Engineer: How does a small helical binder grip a surface where greasy side chains lie among charged ones? The target is a DUF1476 domain-containing protein from an unclassified Rhizobium.

The target sequence is: MPPHTAALRREPADDVDNDNIRARRNALMAHWAAERLALSAWEIAAYAEMLHAVDHEEPGDADVLRQLKADFAERGVAIDERELESALRTCHKQALRETWCTD

The starting minibinder, 79 residues long, is: PSLREIKKEHYRMLREVFRLYFKARDAGGFSEEQKKQLLRAIMEEQVREFWRKYAEQKGELEGFVDYHVRAILEAAGLL

Computed backbone of the complex, before any changes:
């Protein structure tokens, strides 16, 4: 059975699920960054929404990383770009675990 | 302007909202409630200005701007 034949056109729900995974990942990134950016709980929620909004500008994750790097720099927070990338990968894996559905 | 260009300008506007907020917040002297009201005020002003300009260019329906302002404030937990 060929996989592409069995995989019908994606439903809108599949697109929503992918967006929800990225939204969850971006919320995890906001929590990860909170201590360094001195964010209180309500600020974390607002910042997470901003990160998710910028995530839609270009394909991939460059917009989210660029935003965090700019915010760290504006606040005088030293951060290694590799540390940012590692944190994003970790948050993405965690978001997948949290939204993983059995077939 | 194209939909892609509108989206890029919207993202730039949101980056500016948070830049302005953090600058004002870091100047100090605000309670937690005042900081929340500050972010809400900055976001509402910037989002309204953005969508008003777009609505004028497109001749959009009445309430279009208010809808977008409310939607983003709700998403940010500021409403």
């Amino acid at each position: 059975m060929p996989p592409h034949t069995a995989a019908l056109r994606r439903e809108p729900a599949d697109d929503v699920d992918n967006d929800n995974i990225r939204a969850r990942r971006n919320a995890l990134m906001a929590h990860w960054a909170a201590e360094r950016l001195a964010l209180s709980a309500w600020e974390i929620a607002a910042y997470a929404e901003m990160l998710h909004a910028v995530d839609h500008e270009e394909p991939g994750d460059a917009d989210v990383l660029r935003q965090l790097k700019a915010d760290f720099a504006e606040r005088g927070v030293a951060i290694d770009e590799r540390e940012l990338e590692s944190a994003l990968r970790t948050c993405h894996k965690q978001a997948l675990r949290e939204t993983w559905c059995t077939d | 302007p194209s939909l892609r260009e509108i989206k890029k300008e919207h993202y730039r506007m949101l980056r500016e909202v948070f830049r302005l907020y953090f600058k004002a917040r870091d100047a100090g002297g605000f309670s937690e409630e005042q900081k929340k009201q500050l972010l809400r005020a900055i976001m509402e002003e910037q989002v309204r200005e953005f969508w008003r300009k777009y609505a004028e260019q497109k001749g959009e329906l009445e309430g279009f701007v208010d809808y977008h302002v409310r939607a983003i404030l709700e998403a940010a937990g500021l409403l």

Analyst: It has to cover nonpolar groups while leaving charges with partners or water. Every structure here, and every verdict on whether binding rises, falls or holds, is computed rather than measured.

Engineer: Call the best design so far the baseline. In binder helix 1, Y11 rests against target A53, V54 and E57. Would Y11→H likely compromise the hold?

Analyst: Unlikely; the hold is predicted to tighten greatly, and this mutant becomes the baseline. H11 touches target V54 and hydrogen-bonds to H56, which may explain the gain. Binder R15 and F22 also pick up target R66 and D71, respectively.

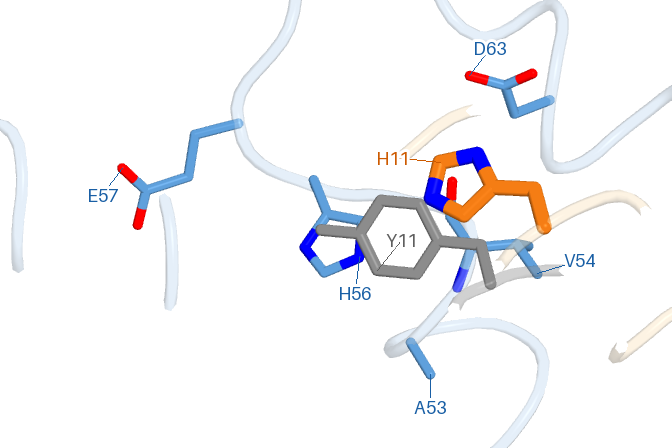
Y11→H near target A53, V54, H56 and E57, with the old side chain gray, the new one orange and target residues blue. In every panel, a dashed line is a polar contact in that particular model; the text goes by what most predictions agree on, which may be fewer bonds.

Engineer: F18, in the same helix, lies against target Y47 and M50. Summarise the binding consequence of F18→I.

Analyst: Sharply reduced binding is predicted. I18 keeps M50 but loses Y47, and binder R19 leaves target E74. Isoleucine, shorter and branched near the backbone, may fit this space poorly.

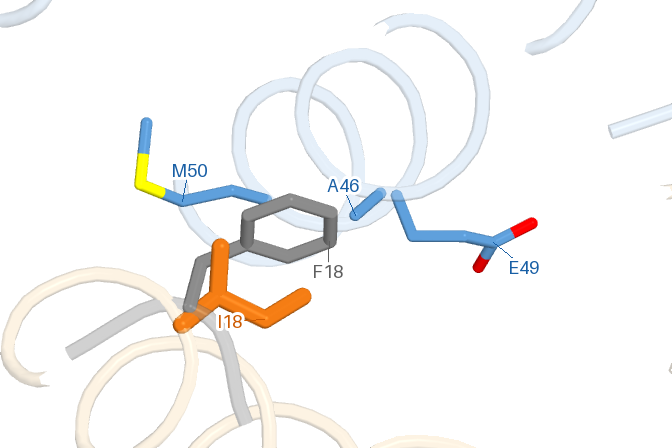
F18→I near target A46, E49 and M50, with the old binder overlaid on the new pose.

Engineer: K35 in binder helix 2 leans on target W42. Should K35→M go into the affinity-maturation round?

Analyst: No; it seems to undermine predicted binding badly. M35 only grazes W42, and several helix 1 contacts rearrange. Lysine may suit the ring because it offers a positive charge as well as a carbon chain.

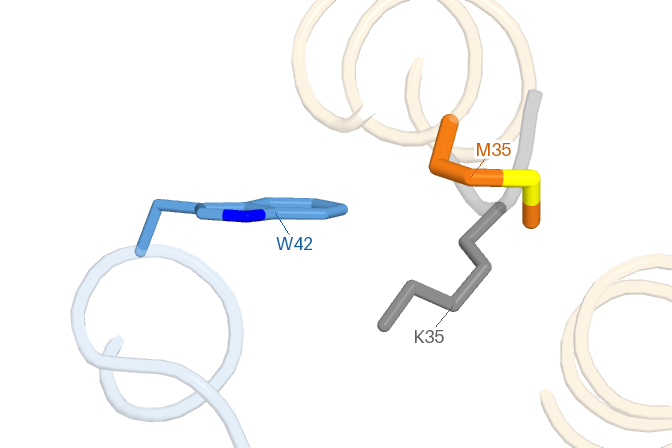
K35→M beside target W42.

Engineer: Binder R19 touches target E74, and binder K36 touches W42. Would R19→F with K36→N likely compromise the hold?

Analyst: Yes, severely, by prediction. The mutant has no reliable placement on the target, and this pair alone cannot show which swap is responsible.

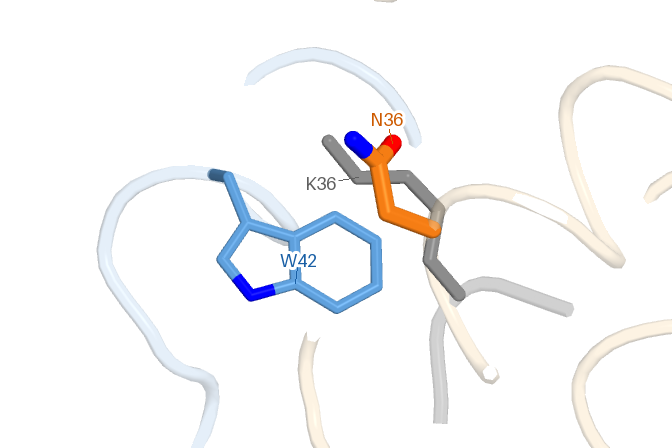
K36→N beside target W42.

Engineer: R25 in helix 1 hydrogen-bonds to the backbone of target L37 and A38 and forms a salt bridge with E43, though it sits near the target's positive R75. Summarise the consequence of R25→H.

Analyst: Much weaker predicted binding, with no dependable pose. Histidine is shorter and mostly neutral, so it probably cannot serve both the backbone and the acid.

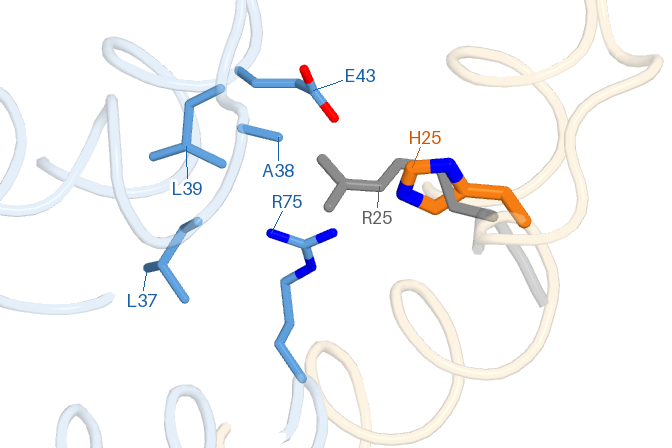
R25→H overlaid on the earlier pose, near target L37, A38, E43 and R75.

Engineer: Binder F22 nestles among target L37, L39, Y47, D71 and R75. Should F22→D go forward?

Analyst: No; modelled binding falls steeply, and the pose becomes uncertain. The likely cost is trading a broad ring for a small charged group beside two leucines and an acid.

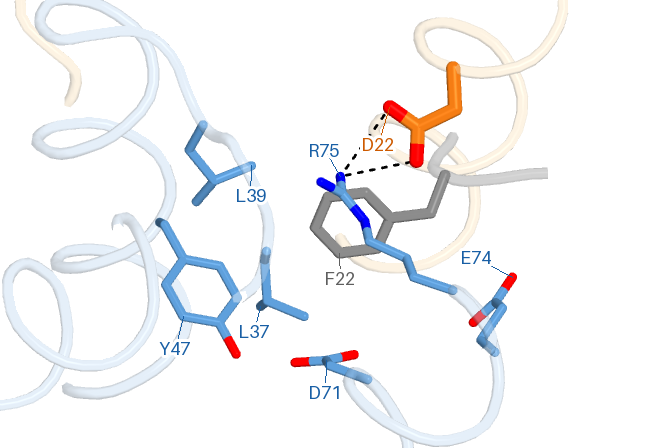
F22→D among target L37, L39, Y47, D71 and R75.

Engineer: Back to binder R19, against target E74. Would R19→L loosen the hold?

Analyst: Yes, a large loss is expected. L19 touches target A70 instead. Perhaps a long, positive side chain suits this acidic neighbourhood better.

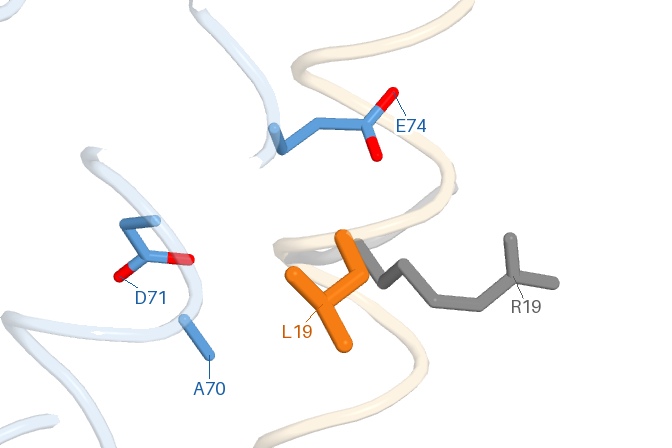
R19→L near target A70, D71 and E74, with the old binder overlaid on the new pose.

Engineer: D26 in helix 1 makes a salt bridge with target R75. What does D26→S mean for binding?

Analyst: A large predicted reduction. S26 finds no lasting partner and the binder shifts, losing its contacts from R15 to target R66 and from F22 to target D71. The bridge probably helps position the helix.

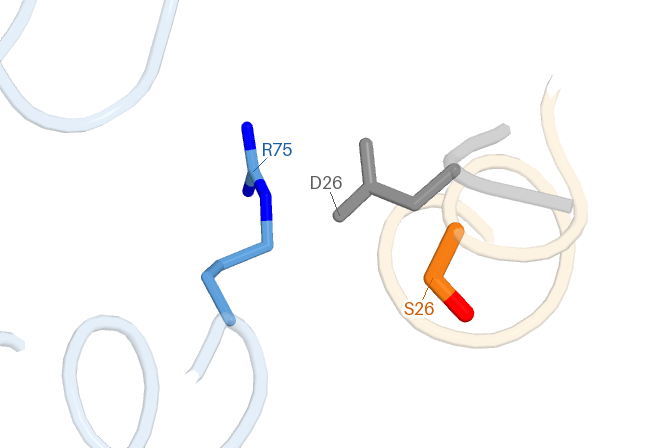
D26→S beside target R75.

Engineer: The binder's own L39, in helix 2, touches target W42. Does L39→P belong in the maturation round?

Analyst: No; it is predicted to damage binding heavily. No trustworthy pose emerges. Proline lacks the backbone hydrogen-bond donor a helix needs, so it may distort the segment facing W42.

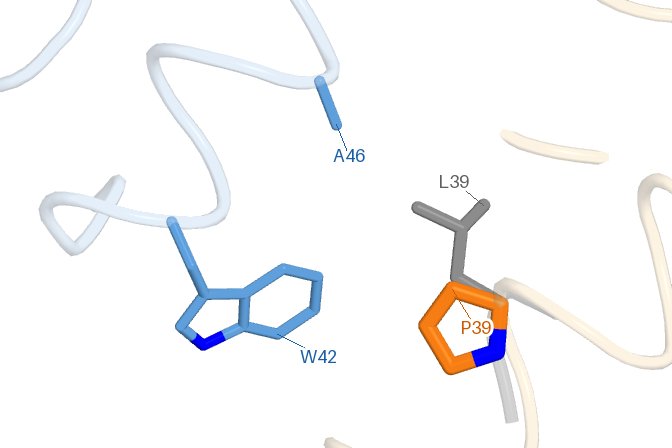
L39→P overlaid on the earlier pose, near target W42 and A46.

Engineer: K8, early in helix 1, has no persistent target contact in this baseline. Would K8→R compromise the hold?

Analyst: Unlikely; the modelled hold stays about the same. R8 also lacks a steady partner and keeps the charge, which probably explains it. The baseline retains K8.

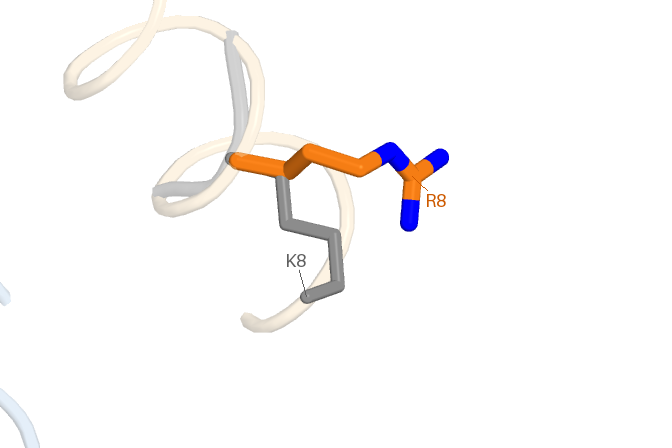
K8→R, with the old binder overlaid on the new pose and no target residue close enough to draw.

Engineer: Binder H11 touches target V54 and bonds to H56, while K58 in helix 3 has no regular target partner. Summarise H11→F with K58→R.

Analyst: Greatly reduced binding is predicted. F11 touches target A53, H56 and E57 without the hydrogen bond, and R58 stays unengaged. Binder R15 gains a salt bridge to E57, but other packing disappears. The missing bond is a plausible cause, though neither swap is isolated.

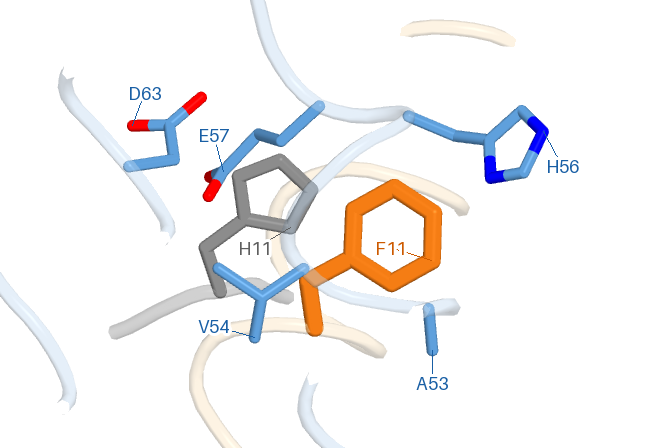
H11→F near target A53, V54, H56 and E57.

Engineer: Should R19→F go forward alone, replacing the arginine that meets target E74?

Analyst: No; predicted binding suffers greatly even without K36→N. F19 still touches E74, but binder L14 loses target V54 and R15 no longer rests on target R66. As with leucine, a nonpolar group seems a poor substitute beside the acid.

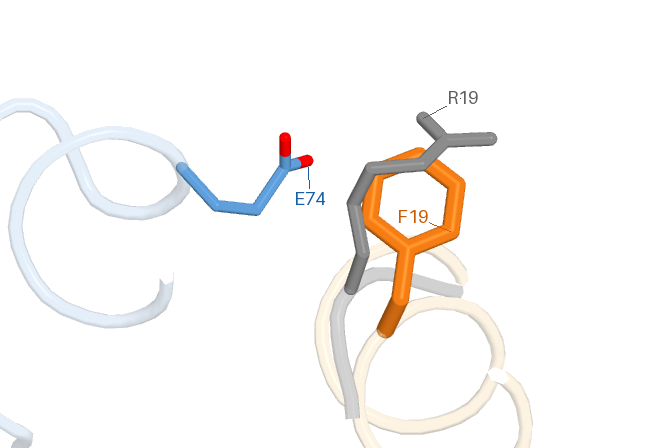
R19→F beside target E74.

Engineer: Would H11→L compromise the hold, given histidine's contacts with target V54 and H56?

Analyst: Yes, the computed hold is far weaker. L11 touches only target E57, while binder L14 loses V54 and F22 loses target D71. Leucine cannot hydrogen-bond through its side chain, which may unseat this stretch.

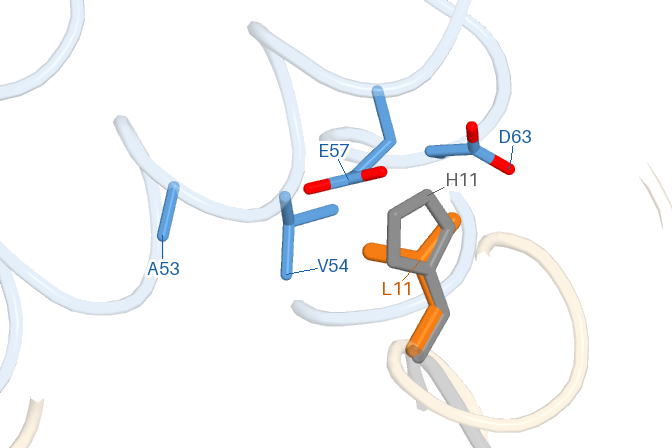
H11→L near target A53, V54 and E57, with the old binder overlaid on the new pose.

Engineer: The baseline still has H11 on target V54 and H56, and F18 on target Y47 and M50. Summarise H11→Y with F18→M.

Analyst: Enhanced binding is predicted, and this becomes the baseline. Y11 touches target A53, H56 and E57, and M18 lies on M50. Binder K8 and R15 gain salt bridges to target E58 and E57, respectively, although binder L39 leaves W42.

Restoring Y11 makes this the starting design plus F18→M, so the advance over the start belongs to methionine. Its flexible, unbranched chain may let the helix settle in a way that phenylalanine and isoleucine do not. Whether H11 would also suit M18 is unknown.

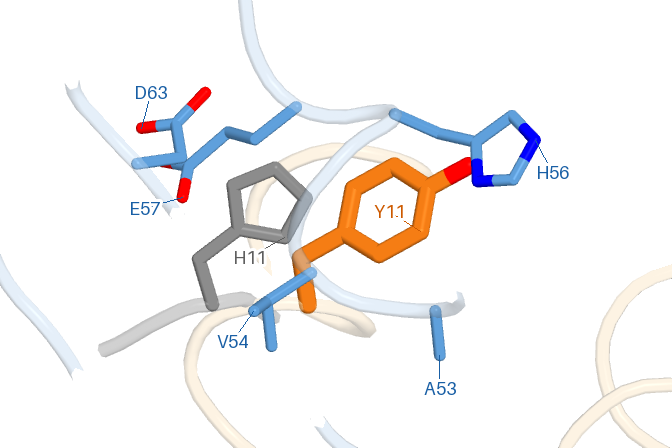
H11→Y near target A53, V54, H56 and E57.

Engineer: H10 in helix 1 makes no lasting contact with the target. Should H10→F go into the maturation round?

Analyst: Yes; it seems to boost predicted binding, and it joins the baseline. F10 has no steady target partner either, though M18 now reaches target Q67. The effect may be indirect; the contacts do not settle why.

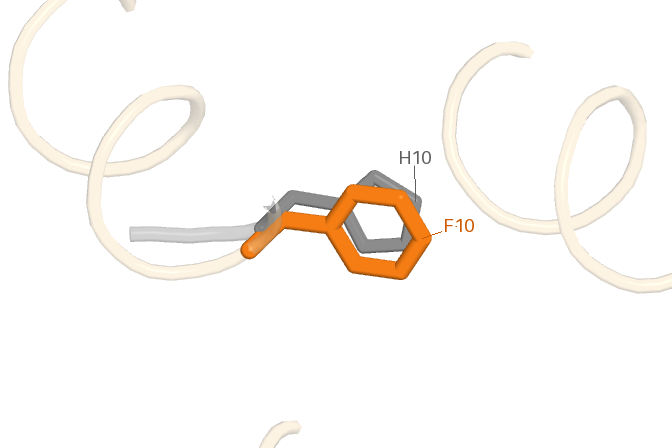
H10→F, with no target residue close enough to draw.

Engineer: Binder R15 now touches target V54, forms salt bridges with E57 and D63, and hydrogen-bonds to Q67 and the D63 backbone. Binder D26 pairs with target R75. Would R15→Y with D26→Q compromise the hold?

Analyst: Yes, the predicted loss is large. Y15 keeps only a contact with Q67, Q26 has no stable partner, and binder V17 and M18 lose packing. Removing salt bridges at both positions probably hurts, but their shares cannot be separated.

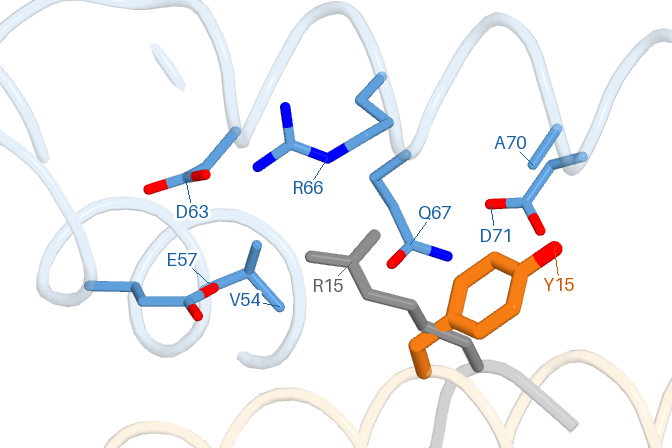
R15→Y near target V54, E57, D63, R66 and Q67.

Engineer: K36 in helix 2 lies against target W42. Summarise the consequence of K36→L.

Analyst: Essentially unaltered binding is expected, and the baseline keeps K36. L36 still touches W42, suggesting that a hydrocarbon surface is enough here.

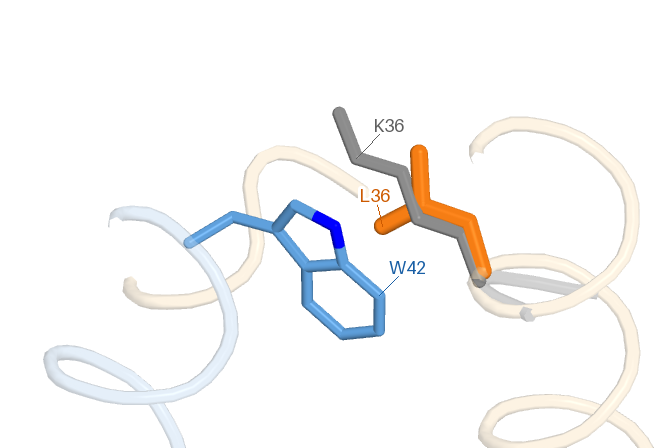
K36→L beside target W42.

Engineer: Which design comes out best overall?

Analyst: The one carrying H10→F and F18→M, predicted to bind far better than the start and with a confidently modelled interface: PSLREIKKEFYRMLREVMRLYFKARDAGGFSEEQKKQLLRAIMEEQVREFWRKYAEQKGELEGFVDYHVRAILEAAGLL

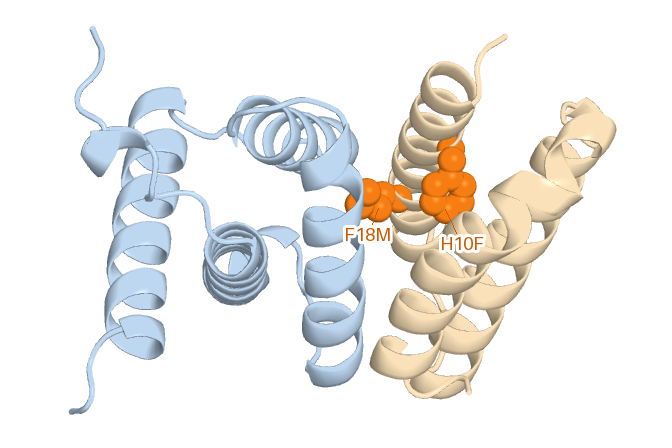
The final complex, with the target pale blue, the binder pale orange and side chains that differ from the start as orange spheres.

Engineer: What does this target want from a binder?

Analyst: The predictions favor a nonpolar centre on helix 1, with flexible M18 against target Y47, M50 and Q67, and aromatic F22 against target L37, L39 and Y47. Around it they favor matched charges: binder R15 for target E57 and D63, R19 near E74, R25 for E43 and the nearby backbone, and D26 for R75. Position 11 does well with histidine alongside F18, or tyrosine alongside M18, and position 10 prefers phenylalanine to histidine.

On helix 2, the favored design surrounds target W42 with a hydrogen bond from E32 and packing from K35 and K36, the last replaceable by leucine. The predictions argue against isoleucine at binder position 18, leucine at 11, nonpolar residues at 19, aspartate at 22, methionine at 35, proline at 39, and giving up the salt bridges at 25 and 26.